# Swapping side chains on a minibinder against Rho-binding antiterminator

The target is Rho-binding antiterminator from Serratia proteamaculans.

Target sequence: MNRYQPINCDLHDFLEIACLYGYRLDVELVNGQRFQATALTIQTLANEGEFIYFDNQQVCRLDHLSAITPKERDALFGRIALTE

Starting binder: SEEERERAIDELTELLELIRELFREAIVGGKKYDEEELDKIIDRLKKFASEEEFEELKRIAKNIDLESYREIRRIIRSLIRRYQQ

Modelled complex:
């Protein structure tokens, strides 16, 4: 498993906004998996990286996220790609 | 030491949680923010921040809006990264 490299600040901000507003996200993972869940919080674990926690008990290291899309009609952002 | 690093990251992460809750109540909940609670959180950040960073946090925290939330979190995230390996 690769050592965690912090994701771009602008991308991190979108995830924080999702947690702030409690957005339900359509989550796409780099491994091709997809799910919908509500963003709860982002935590930093020493020597491990930054992790986002969802209400469906999914926990994802931020660099494993491929894209997020809020489901709310009035969300502050649309689909955000976290990988190129 | 590793234990000191872990404690610092844990405290900074806890402070981020407290800030998120305060800003959520103000921005999303439409409630008047609790200035004393925010001041207490900012004061707890003082031991991790440079004097310049602490003064910037105090200046930013005078406004409770999304822009200020983003700026505060970016500073705290940078503090956490200083403790990361």
């Amino acid at each position: 498993m690769n050592r965690y490299q912090p994701i771009n600040c602008d991308l991190h901000d979108f995830l924080e906004i999702a947690c702030l507003y409690g957005y339900r996200l359509d989550v796409e993972l780099v491994n091709g998996q997809r799910f919908q869940a509500t963003a709860l919080t982002i935590q930093t674990l020493a020597n491990e990286g930054e992790f986002i926690y969802f209400d469906n008990q999914q926990v994802c290291r931020l660099d494993h996220l491929s894209a997020i899309t809020p489901k709310e009609r009035d969300a502050l952002f649309g689909r955000i790609a976290l990988t190129e | 030491s590793e234990e000191e690093r872990e404690r610092a990251i844990d405290e900074l992460t806890e402070l981020l949680e407290l800030i998120r809750e305060l800003f959520r109540e103000a921005i999303v909940g439409g409630k008047k923010y609790d200035e004393e609670e925010l001041d207490k959180i900012i004061d707890r950040l003082k031991k991790f921040a440079s004097e310049e960073e602490f003064e910037e946090l105090k200046r930013i925290a005078k406004n409770i809006d999304l822009e200020s939330y983003r700026e505060i979190r970016r500073i705290i995230r940078s503090l956490i990264r200083r403790y990361q390996q």

All structures and outcomes here are computed predictions, with no experimental measurement behind them.

## Step 1: T13Q/Y69A

Binder Thr13, on helix 1, rests against target Gln43. Binder Tyr69, on helix 4, hydrogen-bonds to target Glu16 and contacts Leu20.

The calculation strongly disfavors the pair. The variant has no reliable docked arrangement, so its contacts cannot be read. Losing the tyrosine ring could matter, as could lengthening residue 13.

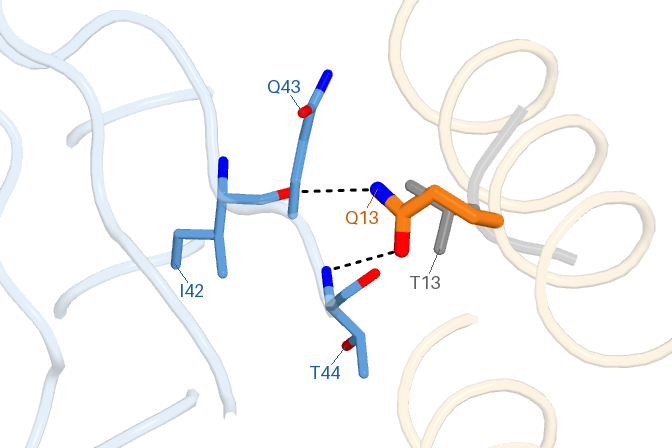
T13Q, with the old side chain gray, the new one orange, and target Ile42, Gln43 and Thr44 blue. Only one of the repeated predictions is pictured each time, with dashes for its possible hydrogen bonds; only those that persist from model to model count as bonds in the text.

## Step 2: R74T

In the starting binder, Arg74 on helix 4 forms salt bridges with target Asp10 and Asp13.

Predicted binding is sharply reduced. Thr74 makes no lasting contact, and binder Arg73 trades its bridge with target Glu16 for one with Asp13. This acidic patch probably needs a long, positive side chain.

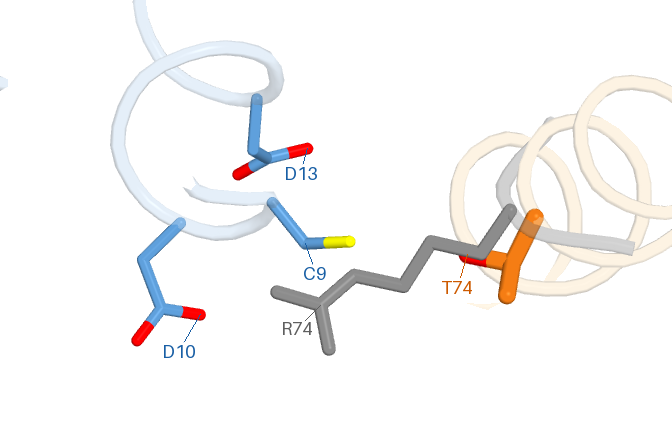
R74T beside target Cys9, Asp10 and Asp13.

## Step 3: Q85E

Gln85, at the binder's C-terminus, has no consistent partner on the target.

With glutamate, predicted binding is essentially unchanged. Glu85 only grazes target Arg3, perhaps too loosely for the opposite charges to help. The swap is not kept.

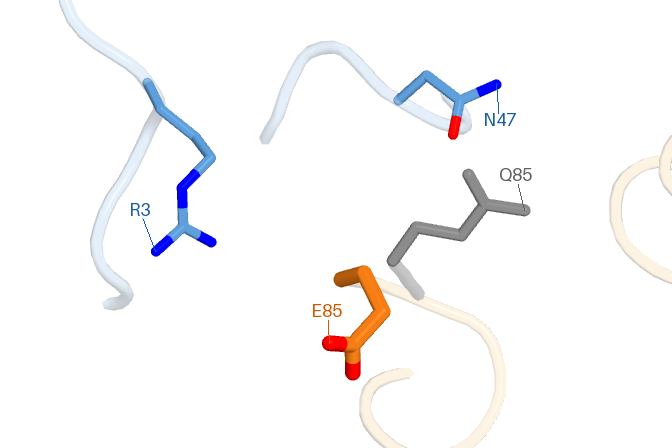
Q85E near target Arg3 and Asn47.

## Step 4: R77V

Binder Arg77, on helix 4, lies against target His12, hydrogen-bonds to the Ile7 backbone and pairs with Glu50.

Valine is disfavored by the calculation. It merely brushes target His12 and Glu50, and a short hydrocarbon side chain likely suits these polar surroundings poorly.

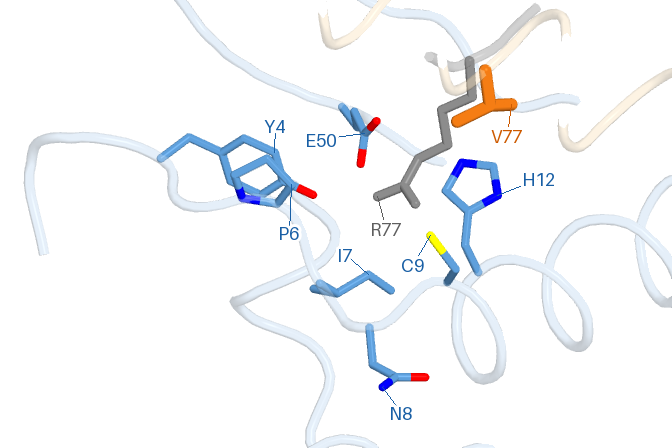
R77V among target residues including Ile7, His12 and Glu50.

## Step 5: R77A

The same arginine, contacting target Ile7, His12 and Glu50, now becomes alanine.

Predicted binding is greatly reduced. Ala77 has no stable contact, and a new hydrogen bond from binder Arg73 to target His12 apparently cannot compensate. Alanine may fare worse than valine because it fills even less space.

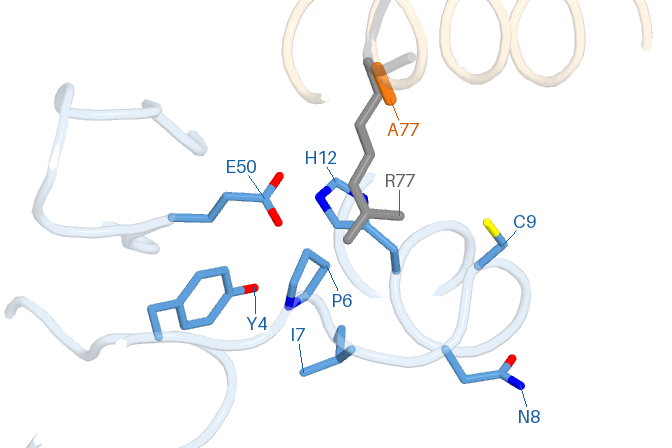
R77A with target Ile7, His12, Glu50 and their neighbors.

## Step 6: R70L/Q84M

Binder Arg70, on helix 4, forms a salt bridge with target Asp13. Gln84, in the binder's tail, skims target Thr44 through Asn47, plus Gly49.

The calculation favors this pair, making it the best design so far. Leu70 sits against target Asp13 and Ile17, and Met84 against Thr44 and Gly49. Binder Arg77 switches from target Ile7 and Glu50 to Asp13 and Glu16, while binder Tyr69 loses its hydrogen bond. Added nonpolar packing plausibly explains the gain, though neither swap can be credited alone.

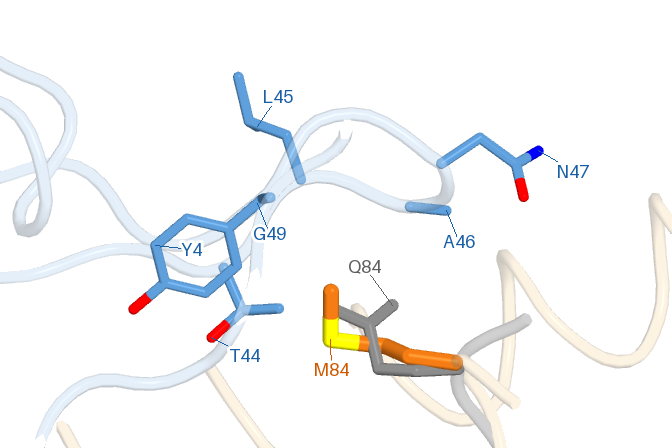
Q84M near target Tyr4, Thr44 and Gly49.

## Step 7: I27V

Binder Ile27, on helix 1, makes only glancing contact with target Leu20 and Tyr21.

The calculation shows no real preference, so isoleucine stays. Valine touches the same residues just as lightly, suggesting that the missing methyl group contributes little.

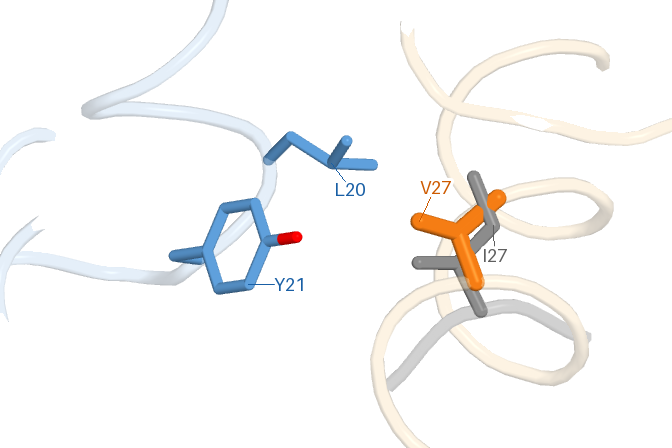
I27V beside target Leu20 and Tyr21.

## Step 8: T13N

Binder Thr13, which leans on target Gln43, is now swapped alone.

Predicted binding is improved, and T13N joins R70L/Q84M in the best design so far. Asn13 keeps the Gln43 contact and hydrogen-bonds to the backbone of target Thr44. That bond between amide and strand is the likely benefit, even though binder Glu6 loosens from target Ala46.

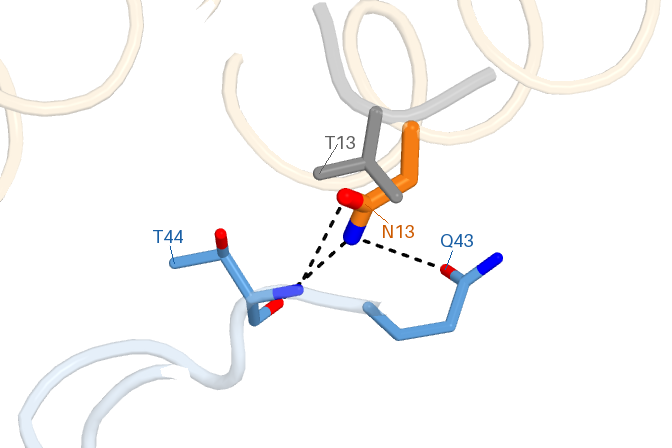
T13N against target Gln43 and Thr44.

## Step 9: R81V/Q85F

Binder Arg81, on helix 4, contacts target Pro6, while terminal Gln85 lacks a regular partner.

Predicted binding stays about level, and neither swap is kept. Val81 still meets Pro6, Phe85 lies against target Arg3 and Asn47, and binder Arg77 reverts to its original partners. The added tail contacts bring no evident net benefit.

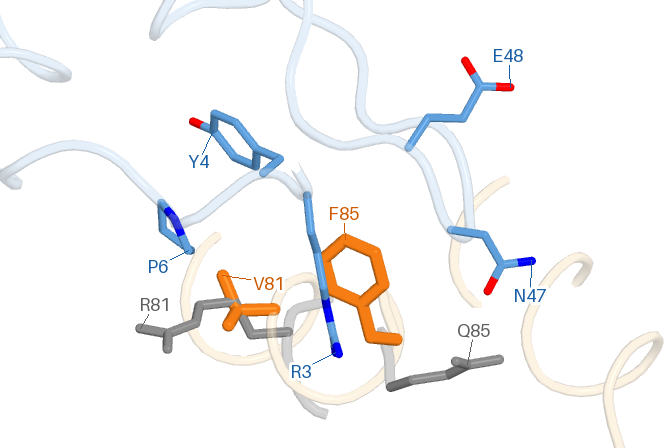
R81V/Q85F around target Arg3, Pro6 and Asn47.

## Step 10: R77N

In the best design so far, binder Arg77 touches target His12 and forms salt bridges with Asp13 and Glu16.

Asparagine leaves predicted binding roughly unchanged, and arginine is retained. Asn77 hydrogen-bonds to target Glu16, so a well-placed neutral polar group may suffice. Valine and alanine, tried on the starting binder, offer no such group.

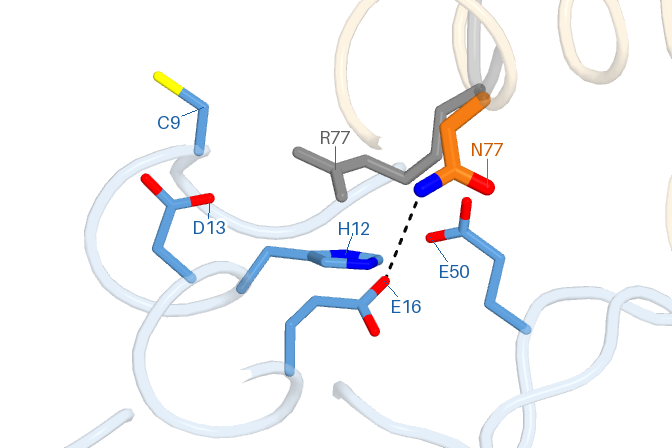
R77N facing target His12, Asp13 and Glu16.

## Step 11: R77K

Lysine next replaces binder Arg77 opposite target His12, Asp13 and Glu16.

The calculation disfavors it. Lys77 hydrogen-bonds to His12 and bridges to Glu16 but not Asp13. Binder Arg74 also loses target Cys9 and Asp10, and binder Arg81 loses Pro6. Since asparagine is tolerated, geometry and effects on neighbors seem more important than charge alone.

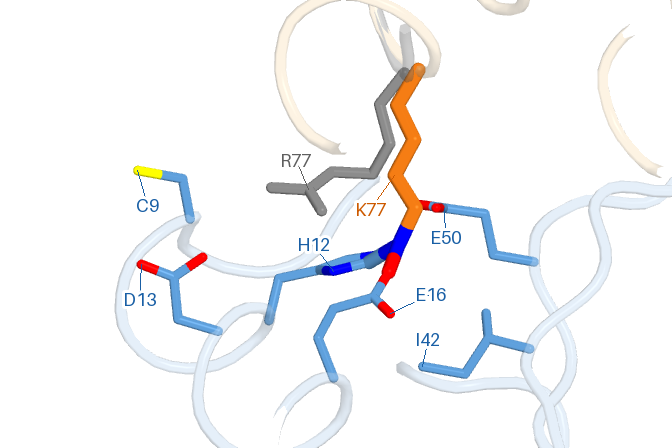
R77K near target His12, Asp13 and Glu16.

## Step 12: R73L/R77K

Binder Arg73, on helix 4, lies along target Glu16 and pairs with its charge. It is swapped together with Arg77, the partner of target His12, Asp13 and Glu16.

Predicted binding is reduced. Leu73 touches Glu16 without a salt bridge, Lys77 engages His12 and Glu16, and several helix 1 contacts shift. Lysine alone is already disfavored, so leucine's share is unclear.

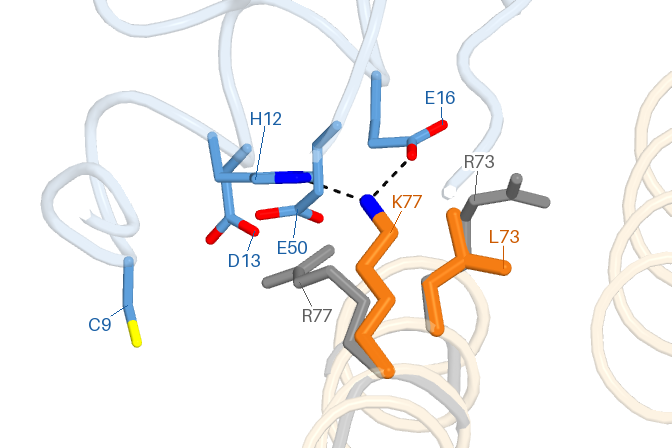
R73L/R77K opposite target His12, Asp13 and Glu16.

## Step 13: E6I

Binder Glu6, early in helix 1, now only just reaches target Ala46.

The calculation is indifferent, and Glu6 stays. Isoleucine makes the same faint contact, so this position probably lies too far out to matter much.

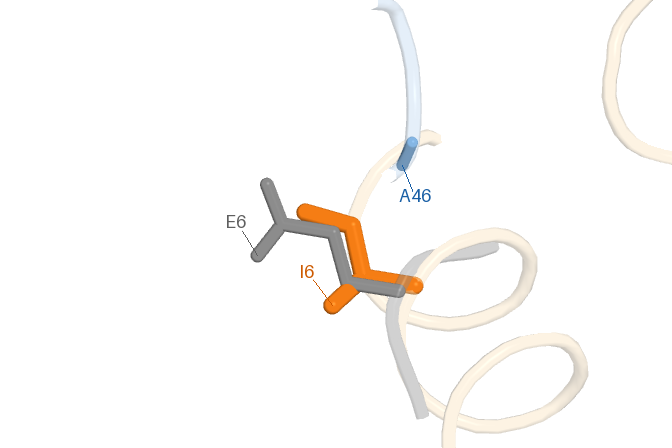
E6I beside target Ala46.

## Step 14: R20N/L70F

Binder Arg20, on helix 1, stretches across target Cys19, Leu20 and Thr41, hydrogen-bonding to the last. Binder Leu70 contacts target Asp13 and Ile17.

The pair is heavily disfavored by the calculation. Asn20 makes only marginal contacts. Phe70 keeps leucine's partners, but binder Leu66 loses target Ile17, and binder Arg74 loses Cys9 and Asp10. Both lost reach and added bulk may contribute.

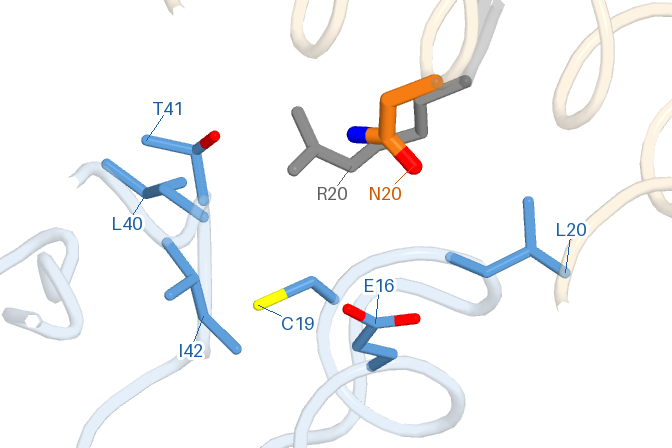
R20N near target Cys19, Leu20 and Thr41.

## Step 15: E17Q/L70F

Binder Glu17, on helix 1, hydrogen-bonds to target Thr41 and Gln43. It changes along with Leu70, which covers target Asp13 and Ile17.

The result is reduced predicted binding. Gln17 keeps only the Thr41 bond. Phe70 additionally reaches target Glu16, yet binder Leu66 and Arg74 lose the same contacts as in step 14. The ring may crowd its neighbors, though its effect is not isolated.

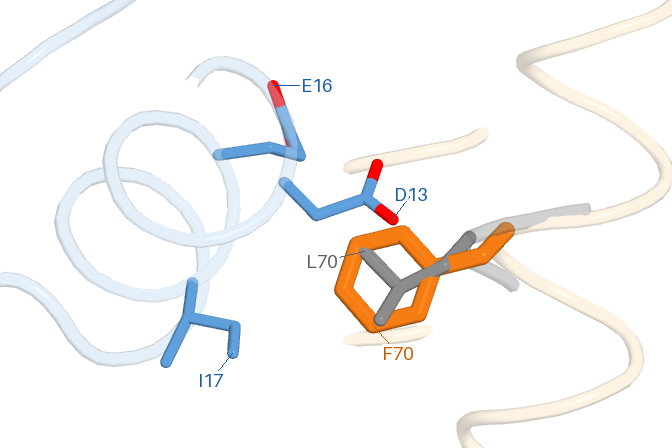
L70F against target Asp13, Glu16 and Ile17.

## Step 16: L70F/R73Y

Aromatic rings replace binder Leu70, next to target Asp13 and Ile17, and binder Arg73, paired with target Glu16.

The calculation disfavors the combination. Tyr73 hydrogen-bonds to target His12 and Asp13, and Phe70 meets Glu16 and Ile17. These contacts apparently fail to repay the lost salt bridge and the packing lost by binder Leu66 and Arg74.

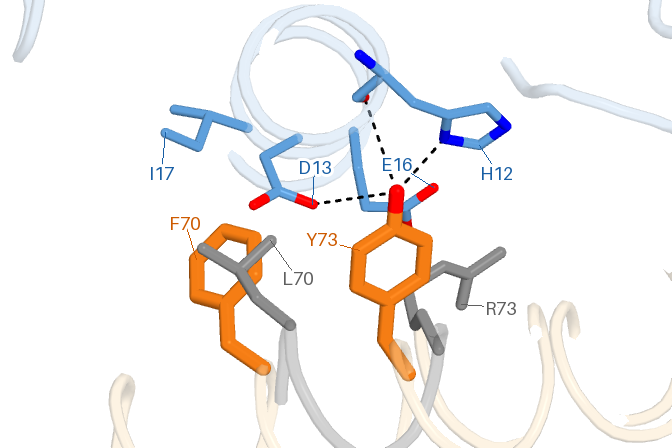
L70F/R73Y alongside target His12, Asp13, Glu16 and Ile17.

## Step 17: E17H

Binder Glu17, hydrogen-bonded to target Thr41 and Gln43, becomes histidine.

Predicted binding hardly changes, and the swap is not kept. His17 has no persistent contact, which suggests that glutamate's bonds add little, perhaps because water can replace them. This also points toward Phe70 as the liability in step 15.

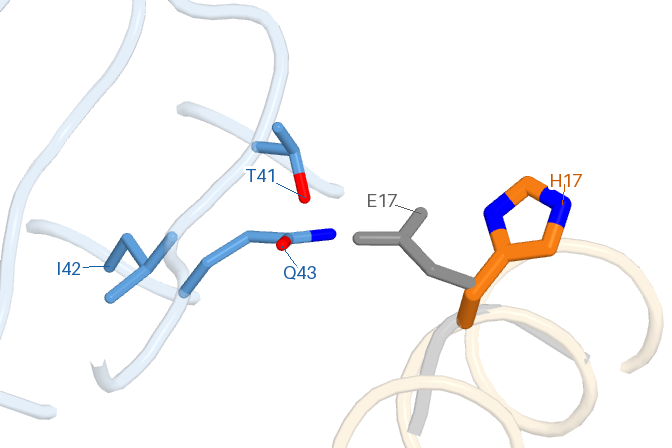
E17H near target Thr41, Ile42 and Gln43.

## The resulting design and what the target wants

The best design overall carries T13N/R70L/Q84M, and its predicted binding is much improved over the start, with a confidently modelled interface.

Final binder: SEEERERAIDELNELLELIRELFREAIVGGKKYDEEELDKIIDRLKKFASEEEFEELKRIAKNIDLESYLEIRRIIRSLIRRYMQ

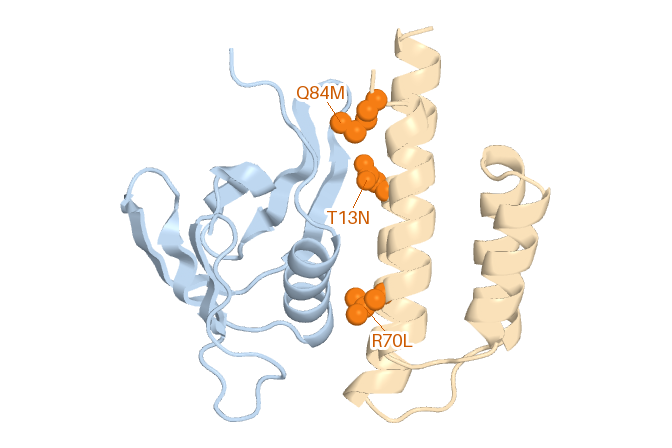
The final complex, with the target pale blue, the binder pale orange and the T13N/R70L/Q84M side chains as orange spheres.

On binder helix 4, the predictions favor arginine at 74, facing target Asp10 and Asp13, and arginine or asparagine at 77, near Glu16. They favor nonpolar Leu70 and tail Met84 as a pair, covering target Ile17 and Thr44 respectively.

On helix 1, they favor Asn13, whose amide reaches the target's strand backbone. Binder Arg20, Tyr69 and Arg73 also look worth keeping, although each is changed only in a double swap.

The predictions argue against threonine at 74, against alanine, valine or lysine at 77 and, less certainly, against phenylalanine at 70. Binder positions 6, 17, 27, 81 and 85 appear more forgiving, but the swaps tried there bring no predicted gain.